# Fitting a helical minibinder to a ubiquinone-binding protein

A surface that mixes exposed hydrocarbon with charges and bare backbone poses a problem for any binder, which must cover the nonpolar parts without leaving polar groups stripped of water and unpaired. Such a surface was the site here, on a ubiquinone-binding protein from Legionellales, and the binder was an 84-residue helical miniprotein. All structures and outcomes came from computational prediction, and real binding may differ.

Target sequence: MPRIYKELTVSYTPTQMYELVNDIEHYPHFLPWCVSSRVIDRTPNSVSASLSFAKGGMQKSFSTKNLLVPPNTIEMTLLEGPFKHLRGIWSFHDISTGECRVVLDLEFEFANRILSTMFGPIFQTIAQAMVGSFCDHAKKVYA

Starting binder: NEEEEEEEEEEEEEAVALAKEFMRRHYKLMDLLEAKGDPELLPEAKRIINNLFDLLQKAKPKDKKEILINALAELQEVARKANQ

A model of the two together, with the target as the first chain:
């Protein structure tokens, strides 16, 4: 099962980075290849959202239900999309005052082997770029 | 029923090989068409891969090989036009 693990240390707090990642409606403004986002439903402890990405001549959407444990954890599970399985965890670990370690741990499998062969590398590239993109965006937001 | 399982595995391996070939040719074609800025062929190449995705998502295992063969033929025709 394909898995992406990516981490970076940043000079922002866990709360700051958590809030950027949970600000789903702004994703199209700064995430590469993200063309739209929509919040489907929101409760105090969860958000369900749909994201659309375009890369390699393709545009596809998927949706997740995200369980929220502010300011440290966002756990994503698949609602709809071309995946047999998708589960991800964003973690924001306090290192010292004003610093945190941002981690994305994502597991996914497309609906069949043919789709995995064709589109797995595209999705992997998009997901691996996400951590860096949020960190770069933090520099603009939190100057 | 081991014979049926072996035949399904061989057919899936053939489909995987066709999918890899499609993606290789697709990326090469996209690079060419994007460099040219072709207003007709670039959208057509995009339509082919998006339609291929949708067909493969819904297809029964036995149909995937034929779907890929047809998509490869469409892609090759676009490539032929792009090189003229």
């Amino acid at each position: 099962m394909p898995r992406i693990y990516k981490e970076l240390t940043v000079s922002y707090t866990p709360t700051q980075m958590y809030e950027l990642v949970n600000d789903i409606e702004h994703y199209p403004h700064f995430l590469p290849w993200c063309v739209s986002s929509r919040v489907i439903d929101r409760t105090p402890n969860s958000v369900s959202a749909s994201l659309s990405f375009a890369k390699g001549g393709m545009q596809k959407s998927f949706s997740t239900k995200n369980l929220l444990v502010p300011p440290n954890t966002i756990e994503m599970t698949l609602l709809e999309g071309p995946f047999k399985h998708l589960r991800g965890i964003w973690s924001f670990h306090d290192i010292s005052t004003g610093e945190c370690r941002v981690v994305l741990d994502l597991e996914f499998e497309f609906a069949n082997r043919i789709l995995s062969t064709m589109f797995g590398p595209i999705f992997q590239t998009i997901a691996q770029a996400m951590v860096g993109s949020f960190c770069d965006h933090a520099k603009k937001v939190y100057a | 029923n081991e014979e049926e399982e072996e035949e399904e595995e061989e057919e899936e391996e053939e489909a995987v090989a066709l999918a890899k070939e499609f993606m290789r040719r697709h990326y090469k074609l996209m690079d060419l068409l994007e460099a040219k800025g072709d207003p007709e062929l670039l959208p057509e190449a995009k339509r082919i891969i998006n339609n291929l995705f949708d067909l493969l998502q819904k297809a029964k295992p036995k149909d995937k090989k034929e779907i890929l063969i047809n998509a490869l033929a469409e892609l090759q025709e676009v490539a032929r036009k792009a090189n003229q």

On the target, a helical stretch presented the nonpolar I114, L115, M118 and F119 alongside R113 and T117, with N112 in the preceding loop. A glycine loop, G56 and G57, led into a strand bearing M58, Q59 and K60, and another loop supplied G81 and P82. The starting binder met this surface with helices 1 and 2.

Each trial was compared with the parent, the best design up to that point. Substitutions were always in the binder, and the residues they are described as contacting were the target's.

## The nonpolar centre and helix 1

Trial 1 combined M23K in helix 1 with F53L in helix 2, and computed binding went down. K23 still lay against M118 and added a hydrogen bond to the backbone of T117. L53 kept M58 and K60 and reached M118, but gave up the phenylalanine's contacts with P82, L115 and F119. Either the smaller side chain or a charge placed beside nonpolar M118 could have been responsible.

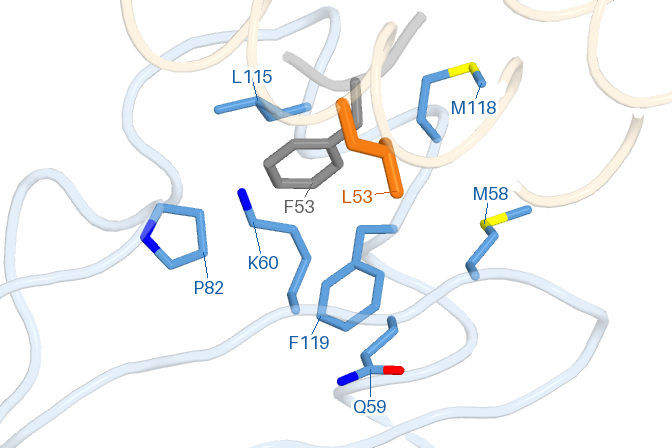
F53L is shown with target M58, K60, P82, L115, M118 and F119; in close-ups the old side chain is gray, the new one orange and the target's residues blue. Each close-up shows one of several predicted models, with close polar atoms joined by dashes; the text goes by what most predictions agree on, which may be fewer bonds.

In trial 2, E13M, H26D and Y27L, all in helix 1, were predicted to destabilize the complex greatly. Methionine could not maintain the salt bridge from E13 to R113, and D26 lost the histidine's hydrogen bond to the G56 backbone. Position 27 only grazed the target in either form, so the polar losses were the likelier cause.

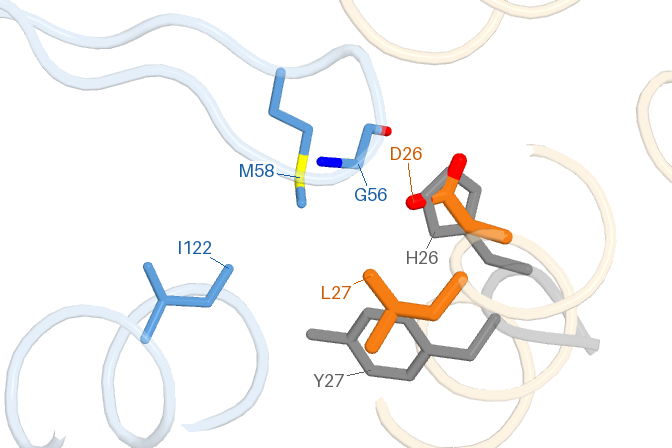
H26D and Y27L appear with target G56, M58 and I122.

## The strand and the N112–I114 edge

Trial 3 introduced N50D in helix 2 and K64M in helix 3; computed binding fell sharply and the pose shifted. N50 had hydrogen-bonded to the backbone of G57 and Q59 while resting on M58, whereas D50 held no stable contact. An amide can both donate and accept hydrogen bonds, but a carboxylate only accepts, which may explain the loss. M64 settled against I114.

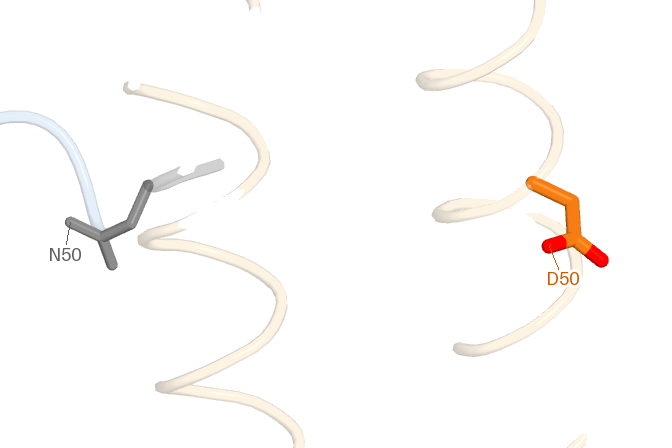
N50D is shown with the old binder laid onto the new pose, with no target residue near enough to draw.

With L52P and K64R in trial 4, computed binding went down. R64 leaned on N112 and I114, which the lysine had only brushed, but P52 lost the leucine's contact with M118. Proline lacks a backbone NH and probably disturbed helix 2, whose contacts with P82, L115 and F119 also thinned.

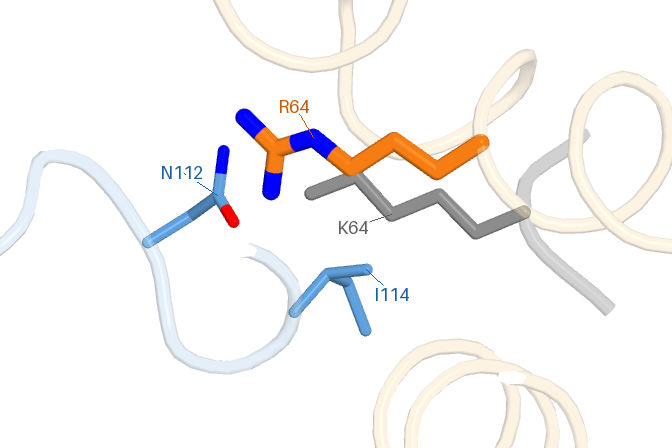
K64R is drawn with target N112 and I114.

Trial 5 made V16E, K46A and N70D, leaving computed binding essentially unchanged. V16 had rested on R113 and I114; E16 instead formed a salt bridge with R113 and a hydrogen bond to T117, apparently an even exchange. A46 touched G57 as the lysine had, and position 70 stayed clear of the target.

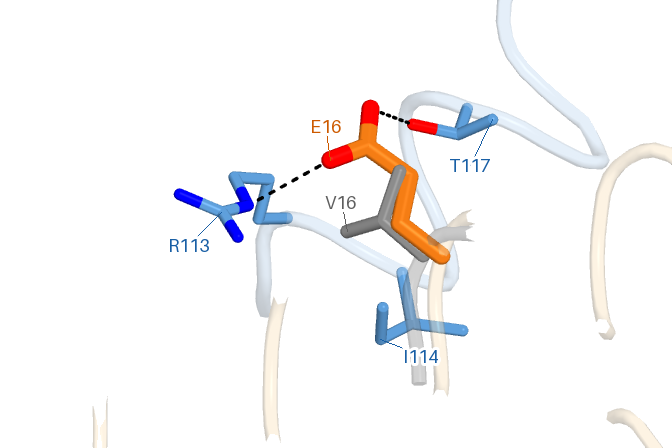
V16E appears with target R113, I114 and T117.

Trial 6 paired E12L with K64F, and computed binding went up. L12 only skimmed R113 and I114, where the glutamate had lain against R113. F64 covered N112 and I114, and a broad nonpolar ring plausibly suited the exposed isoleucine better than a flexible, charged lysine, although the pair was not separated. This design became the parent.

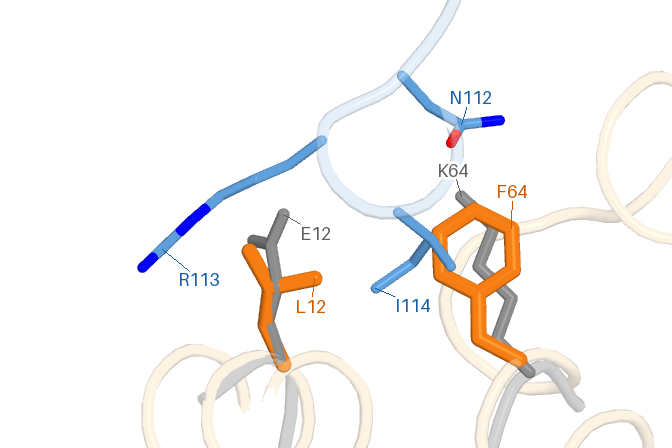
K64F and E12L are shown with target N112, R113 and I114.

## Helix 2 and the contacts around R113

Trial 7 brought together L33G, F53L and L56V, which were predicted to stabilize the complex. L53 again traded P82, L115 and F119 for M118. V56 released M118 but retained I114, L115 and its backbone hydrogen bond to N112. Position 33 had no steady contact before or after. The smaller side chains may have let the helices seat differently, since binder A19 moved onto I114 and T117 and binder M23 reached M58. All three substitutions passed into the new parent. In hindsight, M23K looked more suspect in trial 1, though the backgrounds differed.

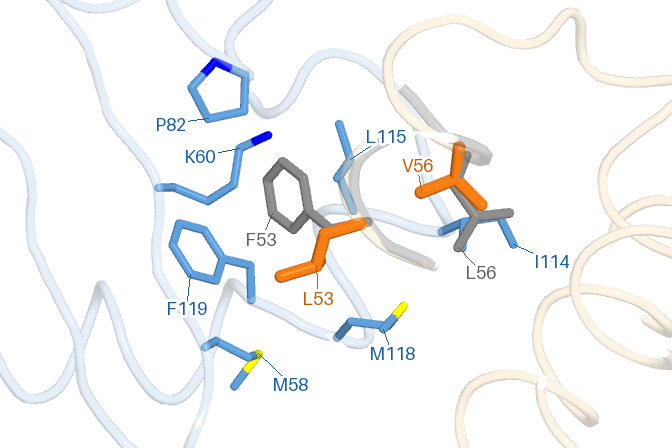
F53L and L56V are drawn with target M58, K60, P82, I114, L115, M118 and F119.

In trial 8, L12Q and E13D lowered computed binding steeply and shifted the pose. Q12 came to rest on R113, and D13 preserved the salt bridge to it. Aspartate is one methylene shorter than glutamate, so keeping that bridge may have pulled the binder out of position; its A19 left I114 and its K46 left G57.

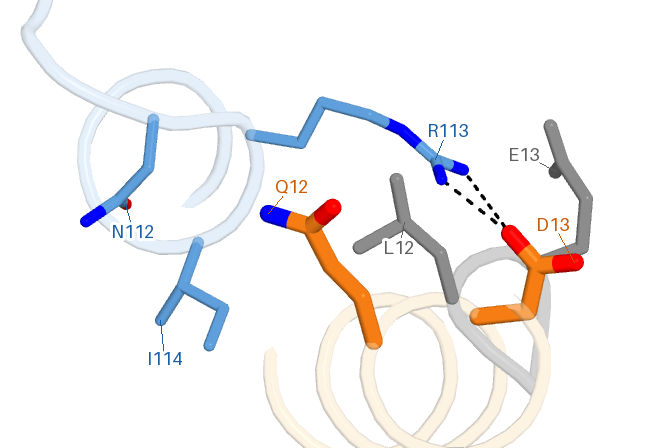
L12Q and E13D appear with target N112, R113 and I114.

Trial 9, comprising E13Y, V16P and I49R, was predicted to destabilize the complex severely. Y13 lost R113, and P16, though touching R113 and I114, put a proline within helix 1. R49 hydrogen-bonded to the G56 backbone and kept M58 but abandoned the isoleucine's contact with M118, while binder H26 lost its own bond to G56. Any of these could have contributed.

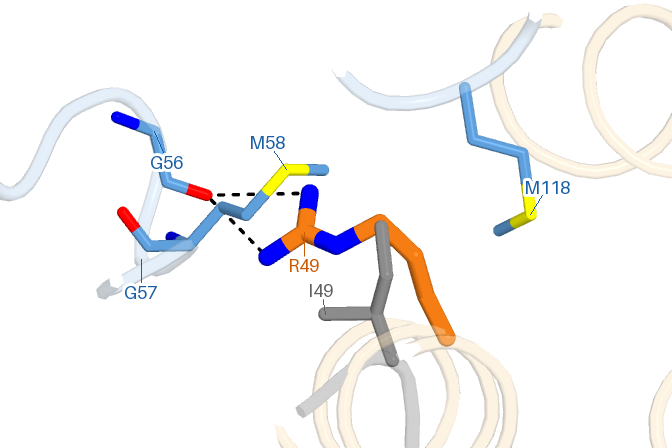
I49R is shown with target G56, G57, M58 and M118.

Computed binding held steady in trial 10, which made L52A and Q57E. A52 scarcely reached M118, while E57 turned the glutamine's hydrogen bond with K60 into a salt bridge and stayed against P82 and L115. Either both changes were minor or they offset each other.

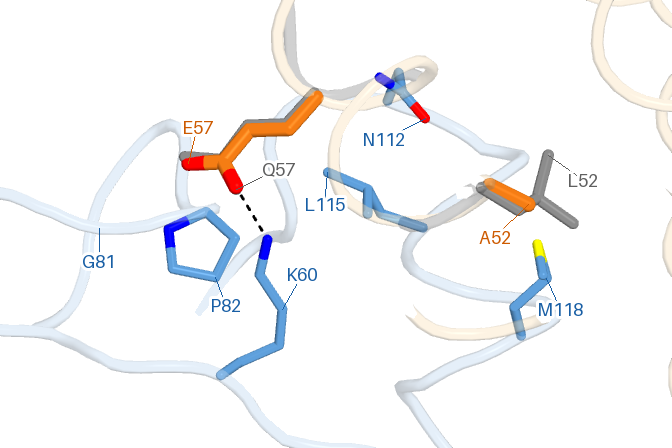
Q57E and L52A are drawn with target K60, G81, P82, N112, L115 and M118.

## The face of the target helix and the glycine loop

Trial 11 introduced L12Y, A19V and L53N, and computed binding dropped heavily. No reliable pose emerged, so the new contacts were unknown. In the parent, L53 lay against M58, K60 and M118, a largely nonpolar setting likely to disfavor an amide, and A19 sat against I114 and T117, perhaps too closely for valine.

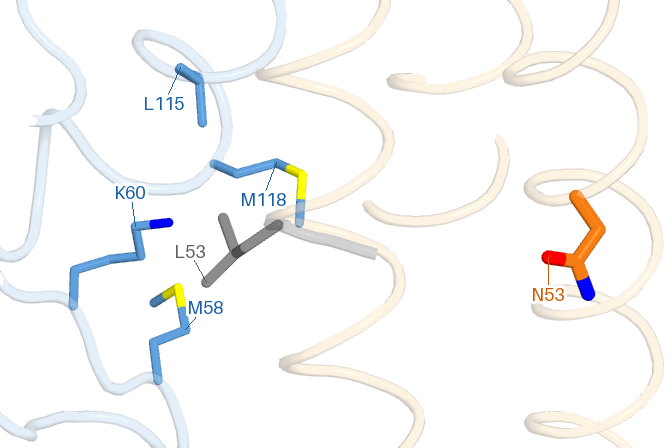
L53N is shown with target M58, K60, L115 and M118, with the variant laid onto the earlier design's pose.

Trial 12 enlarged helix 1 with A19F, M23Y and Y27W, and a large destabilization was predicted. Each aromatic residue kept its predecessor's partners, and F19 added M118. Yet binder F22 and I49 lost M118, and H26 lost its hydrogen bond to G56, suggesting that the added bulk displaced its neighbours.

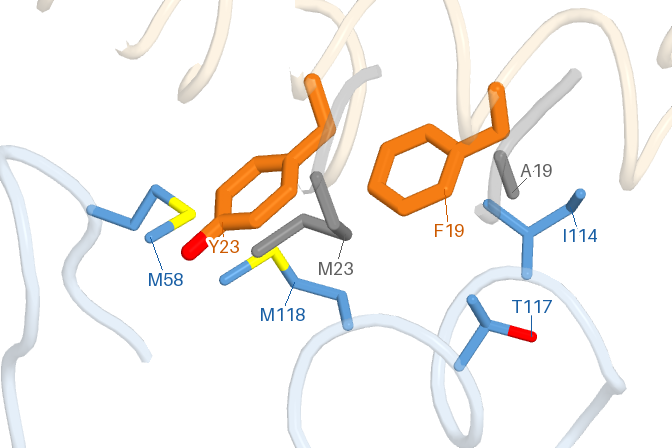
A19F and M23Y appear with target M58, I114, T117 and M118.

L12Q and K46Y, in trial 13, made no appreciable difference to computed binding. Q12 only brushed R113, like the leucine, and Y46 took the lysine's place against G57. This tolerance of L12Q pointed to E13D as the likelier cause in trial 8.

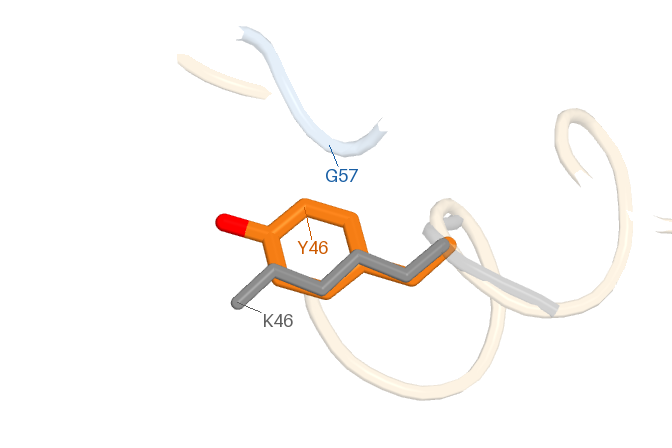
K46Y is drawn with target G57.

In trial 14, A15V and V16A sent computed binding down. V15 made fuller contact with I114, and A16 still touched R113. The contacts did not explain the decline.

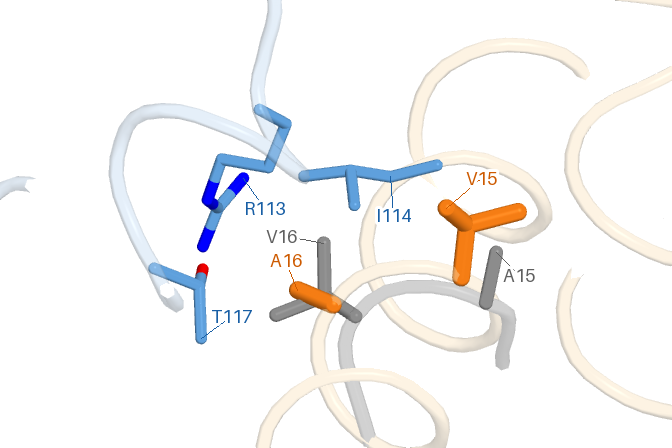
V16A and A15V are shown with target R113, I114 and T117.

## The polar rim and its nonpolar neighbours

Trial 15 installed N50W and Q57W, and computed binding went far down. W50 kept a hydrogen bond to the G57 backbone but lost the one to Q59. W57 spread over K60, G81, P82 and L115 without the glutamine's hydrogen bond to K60. Greater coverage apparently did not repay the lost polar pairing.

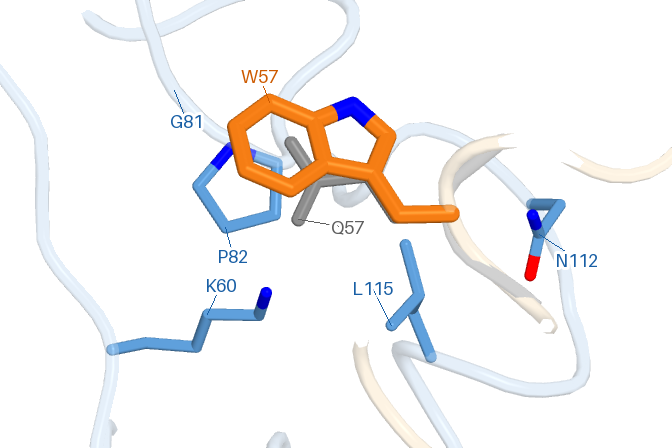
Q57W appears with target K60, G81, P82, N112 and L115.

Trial 16, with N50L and F64Q, was predicted to destabilize the complex. L50 rested on M58 and Q59, but its side chain could not hydrogen-bond to their backbone. Q64 kept I114 and lost N112, and the salt bridge from binder D54 to K60 disappeared. The result was consistent with roles for both the amide and the ring.

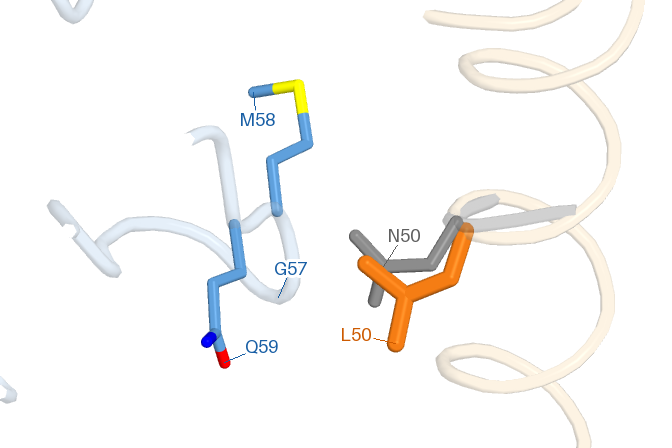
N50L is drawn with target G57, M58 and Q59.

E13Y, A19F and the reversion V56L made up trial 17, where computed binding fell steeply. The binder could not be placed with confidence. Tyrosine removed the charge that had paired with R113, and the larger residues at 19 and 56 may have crowded I114, which both positions had touched.

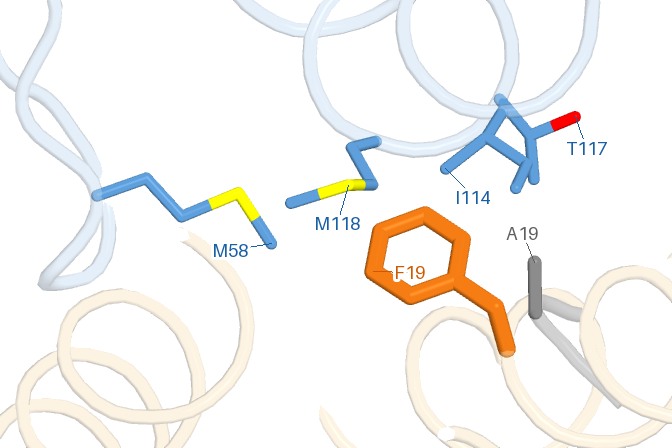
A19F is shown with target M58, I114, T117 and M118.

For trial 18, H26T, L52M and L53Y were predicted to destabilize the complex strongly. T26 touched M58 but lost the hydrogen bond to G56, while M52 stayed on M118. Y53 exchanged K60 for F119, and binder I49 came away from M58 and M118. Because phenylalanine had fitted at 53 earlier, the hydroxyl or the altered surroundings may have mattered more than the ring.

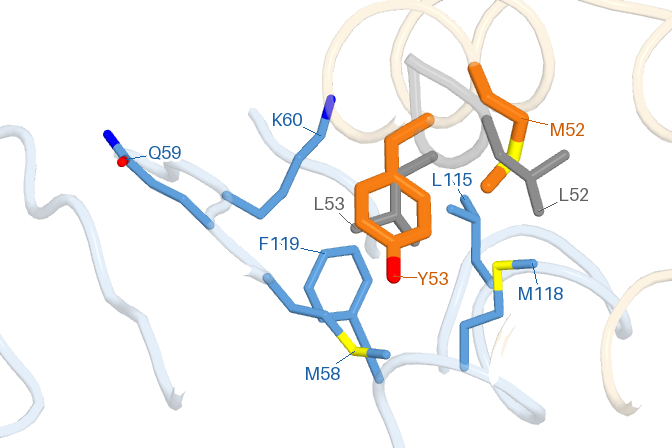
L53Y and L52M appear with target M58, Q59, K60, L115, M118 and F119.

Trial 19 combined H26Q, Y27I and K46L, and computed binding went down. L46 remained against G57, but neither Q26 nor I27 held on to G56. Since position 46 had accepted alanine and tyrosine, the loss of G56 was the more plausible cause.

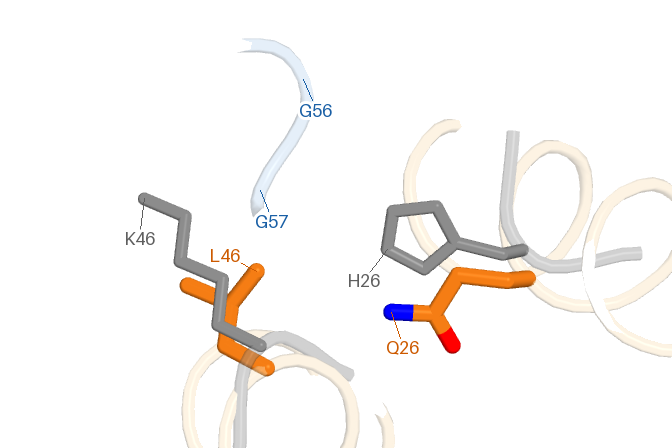
K46L and H26Q are drawn with target G56 and G57.

## What the target asked of a binder

The best design was that of trial 7, carrying E12L, L33G, F53L, L56V and K64F. Its interface was modelled with confidence, and its computed binding exceeded that of the starting design.

Final binder: NEEEEEEEEEELEEAVALAKEFMRRHYKLMDLGEAKGDPELLPEAKRIINNLLDLVQKAKPKDFKEILINALAELQEVARKANQ

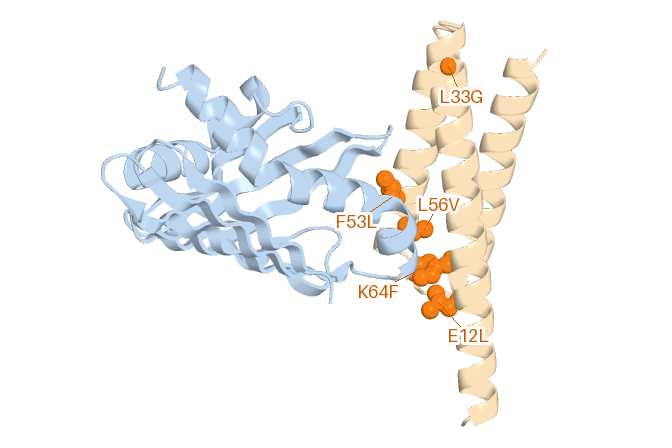
The whole final complex is shown with the target pale blue, the binder pale orange and the side chains that differ from the start as orange spheres.

Because substitutions always came in groups, preferences at single positions remained inferences. The predictions favored a nonpolar centre of moderate bulk, with binder F22, M23, I49 and L53 around target M58 and M118. They also favored a small A19, a compact V56 and an aromatic F64 around target I114.

At the rim, they favored polar groups of suitable reach: E13 for target R113, H26 for the G56 backbone, and the N50 amide for the backbone of G57 and Q59. Every trial that replaced one of these lowered computed binding. Target K60 was met by binder D54 and by either glutamine or glutamate at 57. Positions 12 and 46 appeared more permissive.

The predictions argued against prolines within the helices, larger side chains at 19, polar groups at 53 and added bulk at the expense of a hydrogen bond. Even keeping the charge, as in E13D, did not appear sufficient when the side chain's length changed.